Side-chain swaps in a minibinder against a DUF1893 protein

The target was a DUF1893 domain-containing protein from Eubacteriales: MDLLEQAKKALEAEGVTFAAVSSCGEKKTSQKKGIAPMMEILAECPDFLQGAAVADQVIGKAAAFLLRKGGAKYLYAKIISEHALETLQNSGIAVSYGTKVPYIINRNKDGMCPMEQTVLSVTDVEEAYGKLQEKLRELSGRN

The starting minibinder had 67 residues: GAAEFEEAFERKAREYMETRDAAAFHQEMSHLLLSGEYGLTEEERARFSRMIDEFLEEYAPDYDFYY

Structure prediction before any mutation:
Amino acid sequence: MDLLEQAKKALEAEGVTFAAVSSCGEKKTSQKKGIAPMMEILAECPDFLQGAAVADQVIGKAAAFLLRKGGAKYLYAKIISEHALETLQNSGIAVSYGTKVPYIINRNKDGMCPMEQTVLSVTDVEEAYGKLQEKLRELSGRN
Amino acid sequence: GAAEFEEAFERKAREYMETRDAAAFHQEMSHLLLSGEYGLTEEERARFSRMIDEFLEEYAPDYDFYY
């Protein structure tokens, strides 16, 4: 079973929102929301995503930047935004997906997801990463 | 109109019961709701928005929305 098929199979487990299989076959899964799984990996084990296969329930532009920062090679997204696809264009990441949407909708169904909006005008991977770190601190401080 | 939206909701709800893909249900239904394609009144849009929320609360209570 190739790396991407392994990640997709891991994503089928109940509650799992994110699965990654490293180039050497090590698996990481998460039930955490949004970009948190990749932010944790990038902080704690920055080389893990290099050459990895990732399967995720929802990929927006924010997550797309993190995949580029980590050096991922394969992506399957159940839902992907057009902004994410644009960000992944010419990145060297092989992208597959279930459903494409114009943008990731927020919880209230009345606008854009805050993470997508945060990086909407960004083109630089490192700038995006810094803005996402700030945004996550802001949102988690409201816990 | 409203009848066509209800039909789309029922199709997506059936898909959810087979796939248990709460993200797909939420994102796809939300985009249909906002599209203007169905010519919904403000009152109908609010009603269908509540219907989508109630479905997710009942059948996907652990669904965590993307931030």

The site centred on the target's loop from Pro102 to Gly111 and its strand residues Ile79, Thr99 and Val101. The binder laid helix 2 across this surface, with Gln27 and His31 hydrogen bonding to the backbone of target Ile105 and Tyr103, respectively. Helix 3 met target Lys109, and the binder's tail reached target Lys33, Met115 and Leu139. None of these binders was made or assayed; structures and binding effects alike were computed.

Round 1 tried E28K/H31Y, and predicted binding moved downward. Binder Glu28 had hydrogen bonded to target Thr99, while His31 had rested against target Val101, Pro102, Tyr103 and Ile105. Reversing the charge or enlarging the ring may have disturbed that patch, but the variant could not be placed reliably.

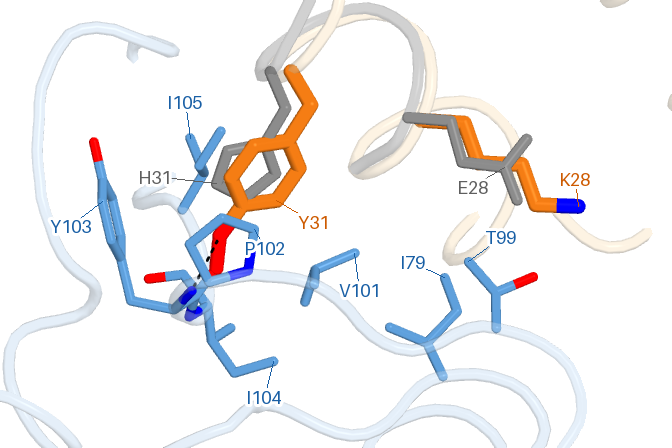
E28K/H31Y near target Thr99, Val101 and Tyr103, with old side chains gray, new ones orange and target residues blue. Each close-up shows one of several predicted models, with close polar atoms joined by dashes; the text counts only contacts that most of the models share.

For A24V, in round 2, the model returned improved binding. Both side chains touched target Ile79, and valine's extra methyl groups probably covered that hydrophobic residue better. Binder His26 also gained a hydrogen bond to the backbone of target Arg107. This variant became the current lead.

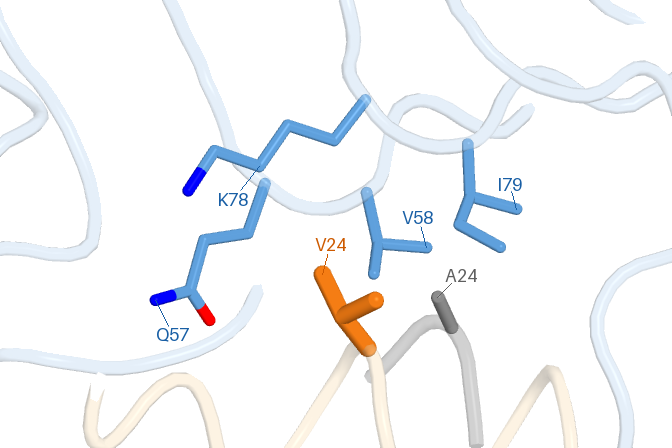
A24V beside target Gln57, Val58, Lys78 and Ile79.

With H26L/H31V made in round 3, recognition of the target was predicted to deteriorate sharply. Leu26 still lay against target Arg107 and Lys109, but Val31 kept only Val101 and Pro102, letting go of Tyr103 and Ile105. Neither aliphatic side chain could replace the histidines' hydrogen bonds to the target backbone, though the two swaps' costs could not be separated.

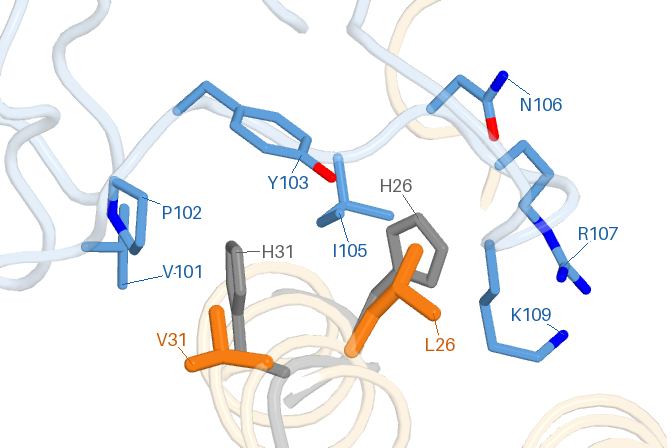
H26L/H31V along the target stretch from Val101 to Lys109.

Swapped into the current lead in round 4, V24T/Y67M impaired modelled binding. Threonine kept the contact with target Ile79 but brought a hydroxyl to a greasy neighbour. Binder Tyr67 had by now settled against target Gly34, Ile104 and Cys113, whereas methionine touched Met115. The salt bridge from binder Asp21 to target Lys78 also disappeared. Any of these could have contributed.

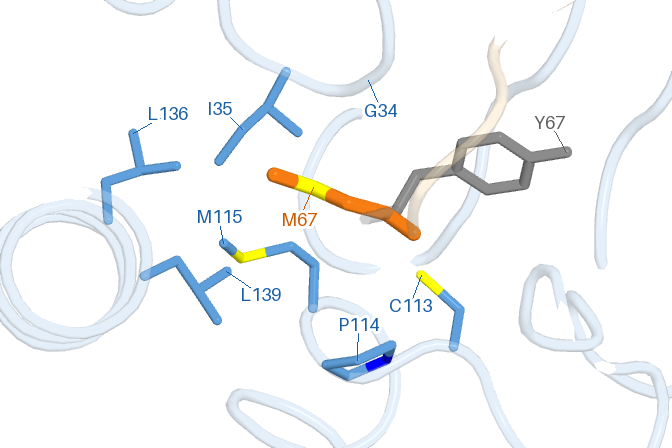
Y67M among target Gly34, Cys113, Met115 and their neighbours.

Round 5, V24M/D53E, gave a binder expected to be far looser than the current lead. Both swaps lengthened a side chain already in contact: Val24 with target Ile79, and Asp53 in a salt bridge with target Lys109. Crowding was plausible, but there was no trustworthy structure to check.

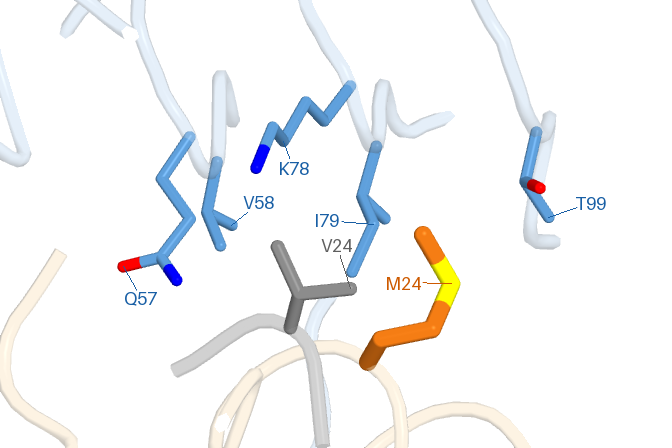
V24M near target Gln57, Lys78 and Ile79.

In round 6, V24H/S30F sent predicted binding steeply downward. Histidine put a polar ring where valine had met target Ile79, and phenylalanine replaced a small serine lying against target Ile105 and Lys109. Either ring might have been too bulky, although the binder's placement was too uncertain to say.

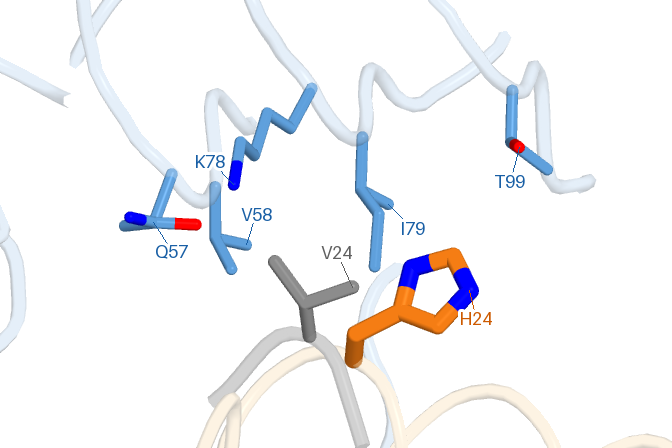
V24H with target Val58, Lys78 and Ile79.

The computed result for E28L/D64E, in round 7, was severely impaired binding. In the current lead, Glu28 only grazed target Thr99, and Asp64 leaned on target Lys33. Those modest contacts did not explain so large a loss, and no dependable arrangement of the new complex emerged.

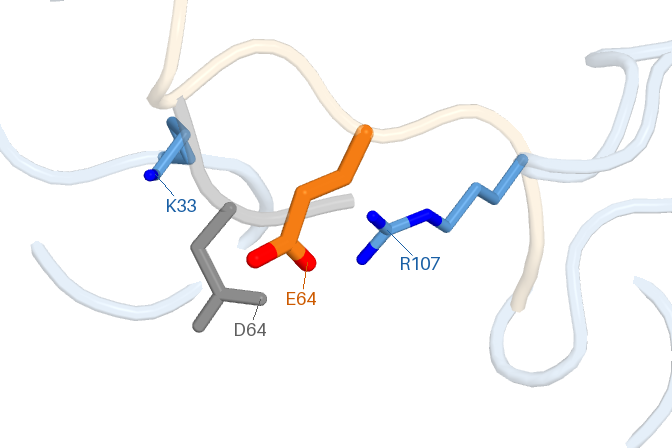
D64E near target Lys33 and Arg107, with the variant laid onto the earlier design's pose.

With A23N/S30V in round 8, recognition was expected to deteriorate. Asn23 rested on target Val58, which alanine had only brushed, and Val30 kept serine's neighbours, target Ile105 and Lys109. The contacts showed no clear cause, though a branched side chain may have fitted poorly at position 30.

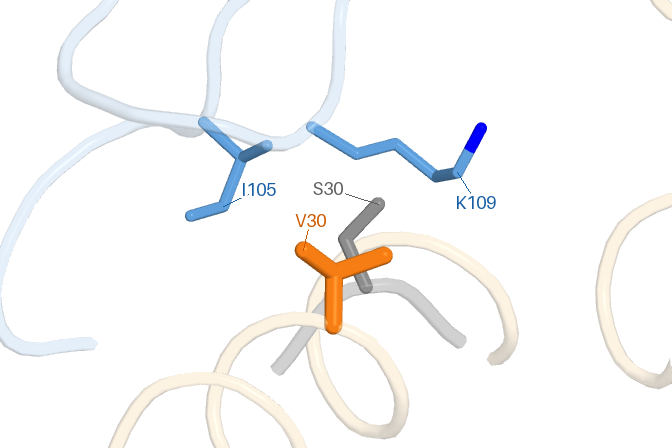
S30V beside target Ile105 and Lys109.

Introduced in round 9, Y67L left modelled binding about the same. Leucine gave up tyrosine's packing against target Gly34, Ile104 and Cys113, and its backbone hydrogen bonded to that of target Lys33, while binder Asp64 lost touch with that lysine. The tail seemed able to adopt comparable arrangements. The swap was not kept.

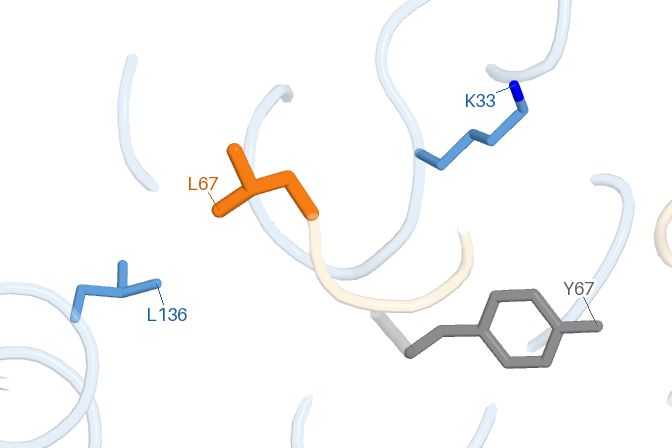
Y67L near target Lys33 and Leu136, with the old binder laid onto the new pose.

Round 10, H31Q/Y66P, gave a binder predicted to be far tighter than the current lead, which it replaced. Gln31 dropped the contact with target Pro102 but kept Val101, Ile105 and the hydrogen bond to the Tyr103 backbone; a flexible amide may have made that bond more comfortably than a ring. Binder Tyr66 had covered target Lys33, Met115, Leu136 and Leu139. Proline merely skimmed target Arg107, but binder Tyr67 took over Met115 and Leu136, perhaps helped by a stiffer tail. Neither swap could be credited alone.

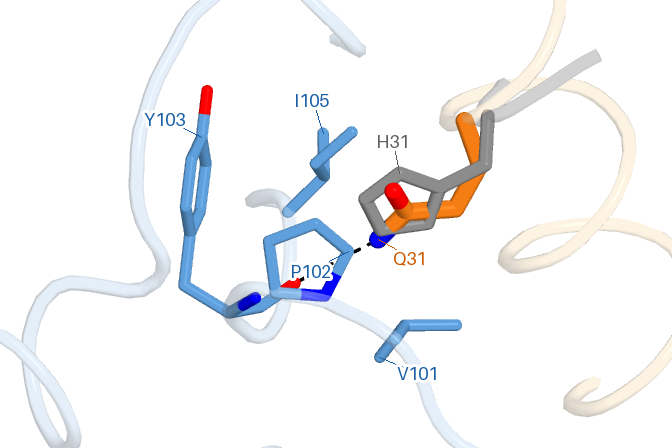
H31Q against target Val101, Pro102, Tyr103 and Ile105.

For A23G/V24I, in round 11, the direction of predicted binding was sharply downward. Both positions lost contact with target Gln57, although Ile24 still touched Lys78 and Ile79. Binder Asp21 stopped packing against target Gln57 and Lys78, and Glu28 left Ile79. Glycine may have loosened the start of the helix, or isoleucine may have pushed it away.

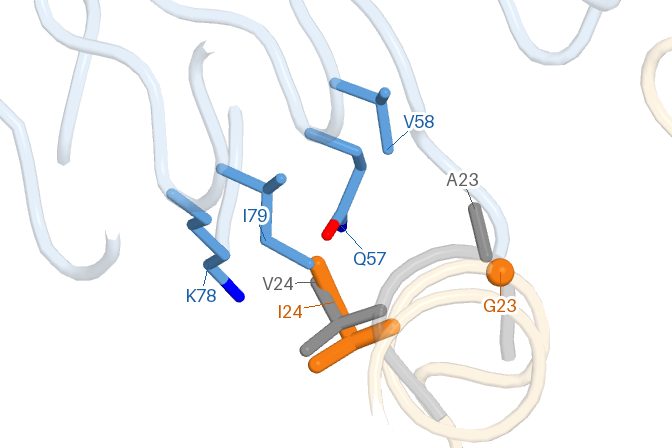
A23G/V24I facing target Gln57, Val58, Lys78 and Ile79.

The model's answer to I52D, in round 12, was greatly impaired binding. Isoleucine had packed against target Lys109, which aspartate scarcely reached despite its complementary charge. Binder Ser49 gained a backbone hydrogen bond to that lysine, but Leu33 lost contact with it, and His26 lost its bond to target Arg107. The lysine's hydrocarbon stem apparently needed a nonpolar neighbour here.

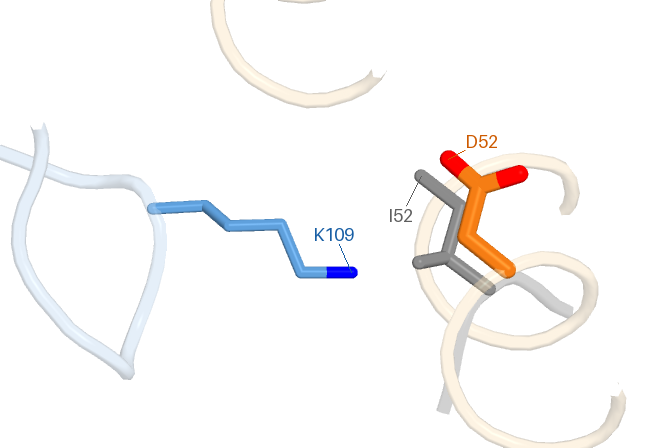
I52D next to target Lys109.

Once D21Y/H26F was made in round 13, recognition was predicted to improve, and both swaps entered the current lead. Tyr21 stayed against target Gln57 and Lys78 without aspartate's hydrogen bond and salt bridge. Phe26 gave up the bond to the target Arg107 backbone but added Asn106 to its packing against Arg107 and Lys109. Elsewhere, the backbones of binder Val24 and Ser49 bonded to target Gln57 and Lys109, respectively, and Asp53 gained a salt bridge to target Arg107. Aromatic packing and these new bonds presumably outweighed the losses.

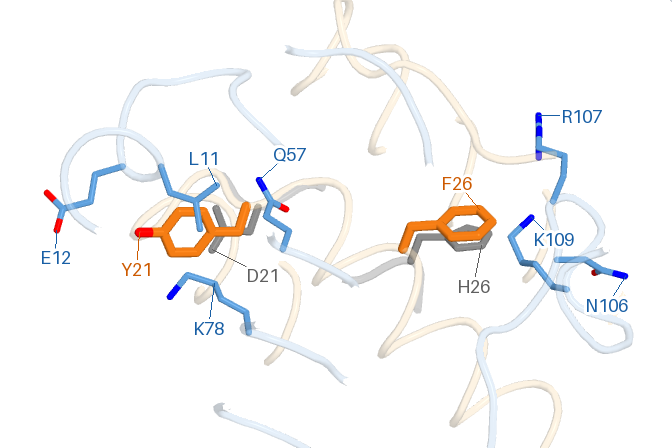
D21Y/H26F with target Gln57, Lys78, Asn106, Arg107 and Lys109.

Swapped into the current lead in round 14, S30L badly impaired computed binding. Leucine still touched target Ile105 and Lys109, but binder Leu33 and Leu34 came away from target Lys109 and Asp110, and Val24 lost its bond to target Gln57. This suggested that the larger side chain wedged the helix away from the target.

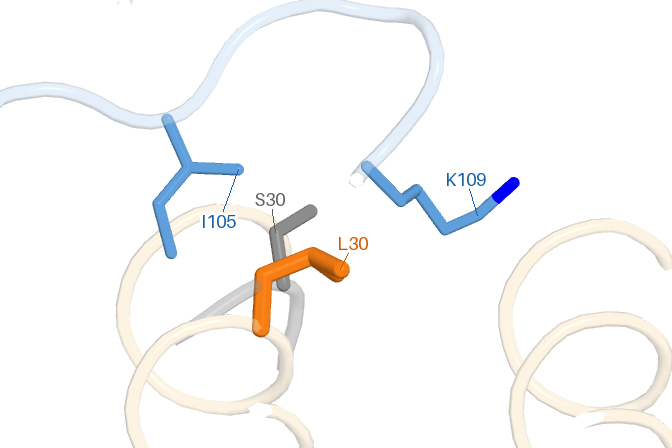
S30L against target Ile105 and Lys109.

Round 15, E28R, gave a binder expected to be on par with the current lead, and it was not carried forward. Arginine leaned on target Ile79 just as glutamate had, so charge there seemed to matter little in this design.

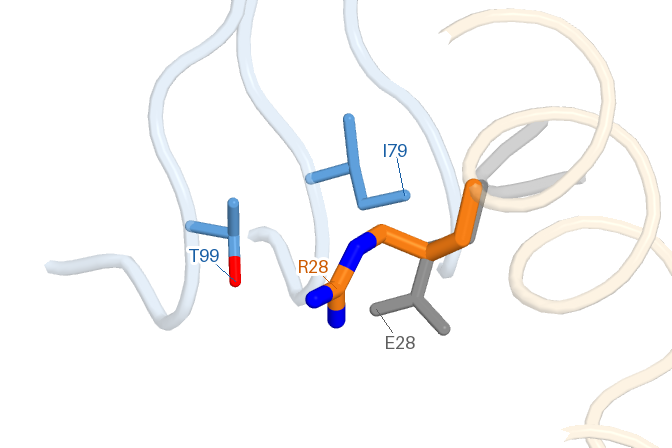
E28R near target Ile79 and Thr99.

In round 16, Q31H/D64N took predicted binding a long way down. His31 regained target Pro102 and kept the Tyr103 backbone bond. Neutral Asn64 still touched target Lys33 but lost the salt bridge aspartate had by then formed, and its hydrogen bond moved from the backbone of Lys33 to that of target Gln31. Binder Val24 lost its bond to target Gln57, and Leu33 its contact with Lys109. This fitted a preference for glutamine at binder position 31, though the lost charge could also have been responsible.

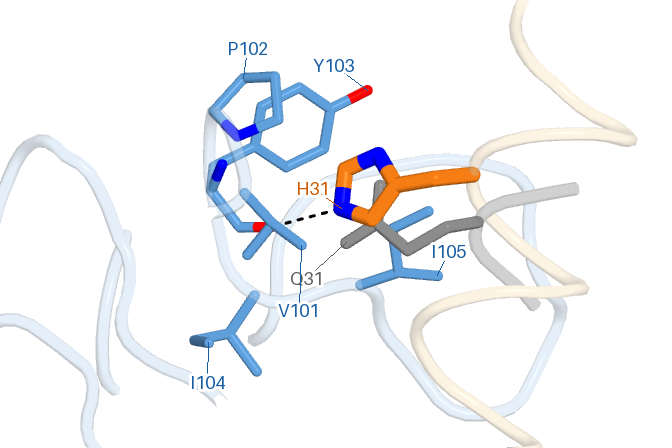
Q31H alongside target Val101 through Ile105.

For L33F/D53V, in round 17, the model returned impaired binding. Phe33 preserved the contact with target Lys109, but Val53 hardly reached it and could form neither of aspartate's salt bridges, to Arg107 and Lys109. Binder Ser49 also lost its backbone bond to the lysine. Removing the acid was a plausible cause, although it was not tested alone.

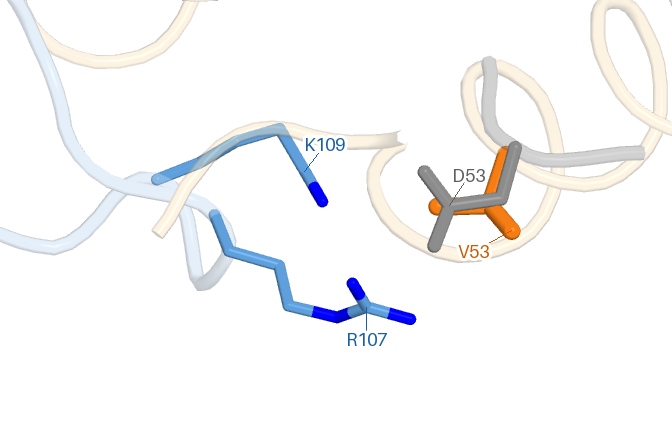
D53V beside target Arg107 and Lys109.

The best design overall came from round 13. It carried D21Y/A24V/H26F/H31Q/Y66P and was predicted to bind far better than the start, with a confidently modelled interface: GAAEFEEAFERKAREYMETRYAAVFFQEMSQLLLSGEYGLTEEERARFSRMIDEFLEEYAPDYDFPY

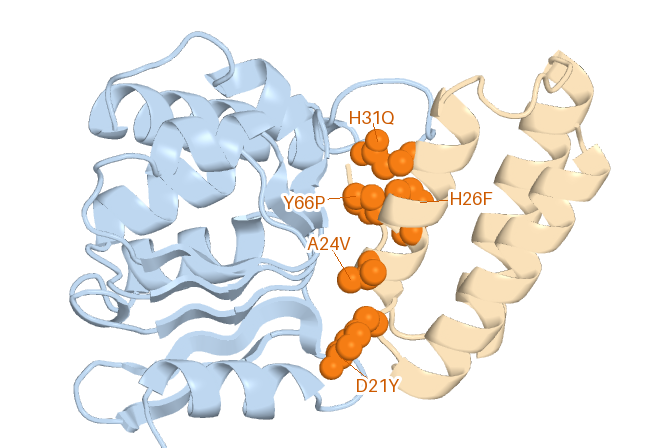
The final complex, with the target pale blue, the binder pale orange and side chains that differ from the start as orange spheres.

The predictions favored a binder whose helix 2 reached the target loop's backbone through two amides, Gln27 to Ile105 and Gln31 to Tyr103. They favored valine over alanine at position 24, against target Ile79, and a small serine at 30. Aromatic rings at 21 and 26, against target Gln57 and Lys78 and the loop around Arg107, helped as a pair. Target Lys109 was best served by nonpolar packing from binder Phe26, Leu33 and Ile52, with Ser49 and Asp53 as polar partners. In the tail, the favored arrangement had Asp64 pairing with target Lys33, proline at 66, and Tyr67 on target Met115, Leu136 and Leu139.

The clearest things to avoid, on these predictions, were bulk at binder position 30 and an acid at 52, each shown by a single swap. Paired swaps argued more tentatively against glycine at 23, polar or larger replacements for Val24, rings or valine at 31, and removing or lengthening the aspartates at 53 and 64.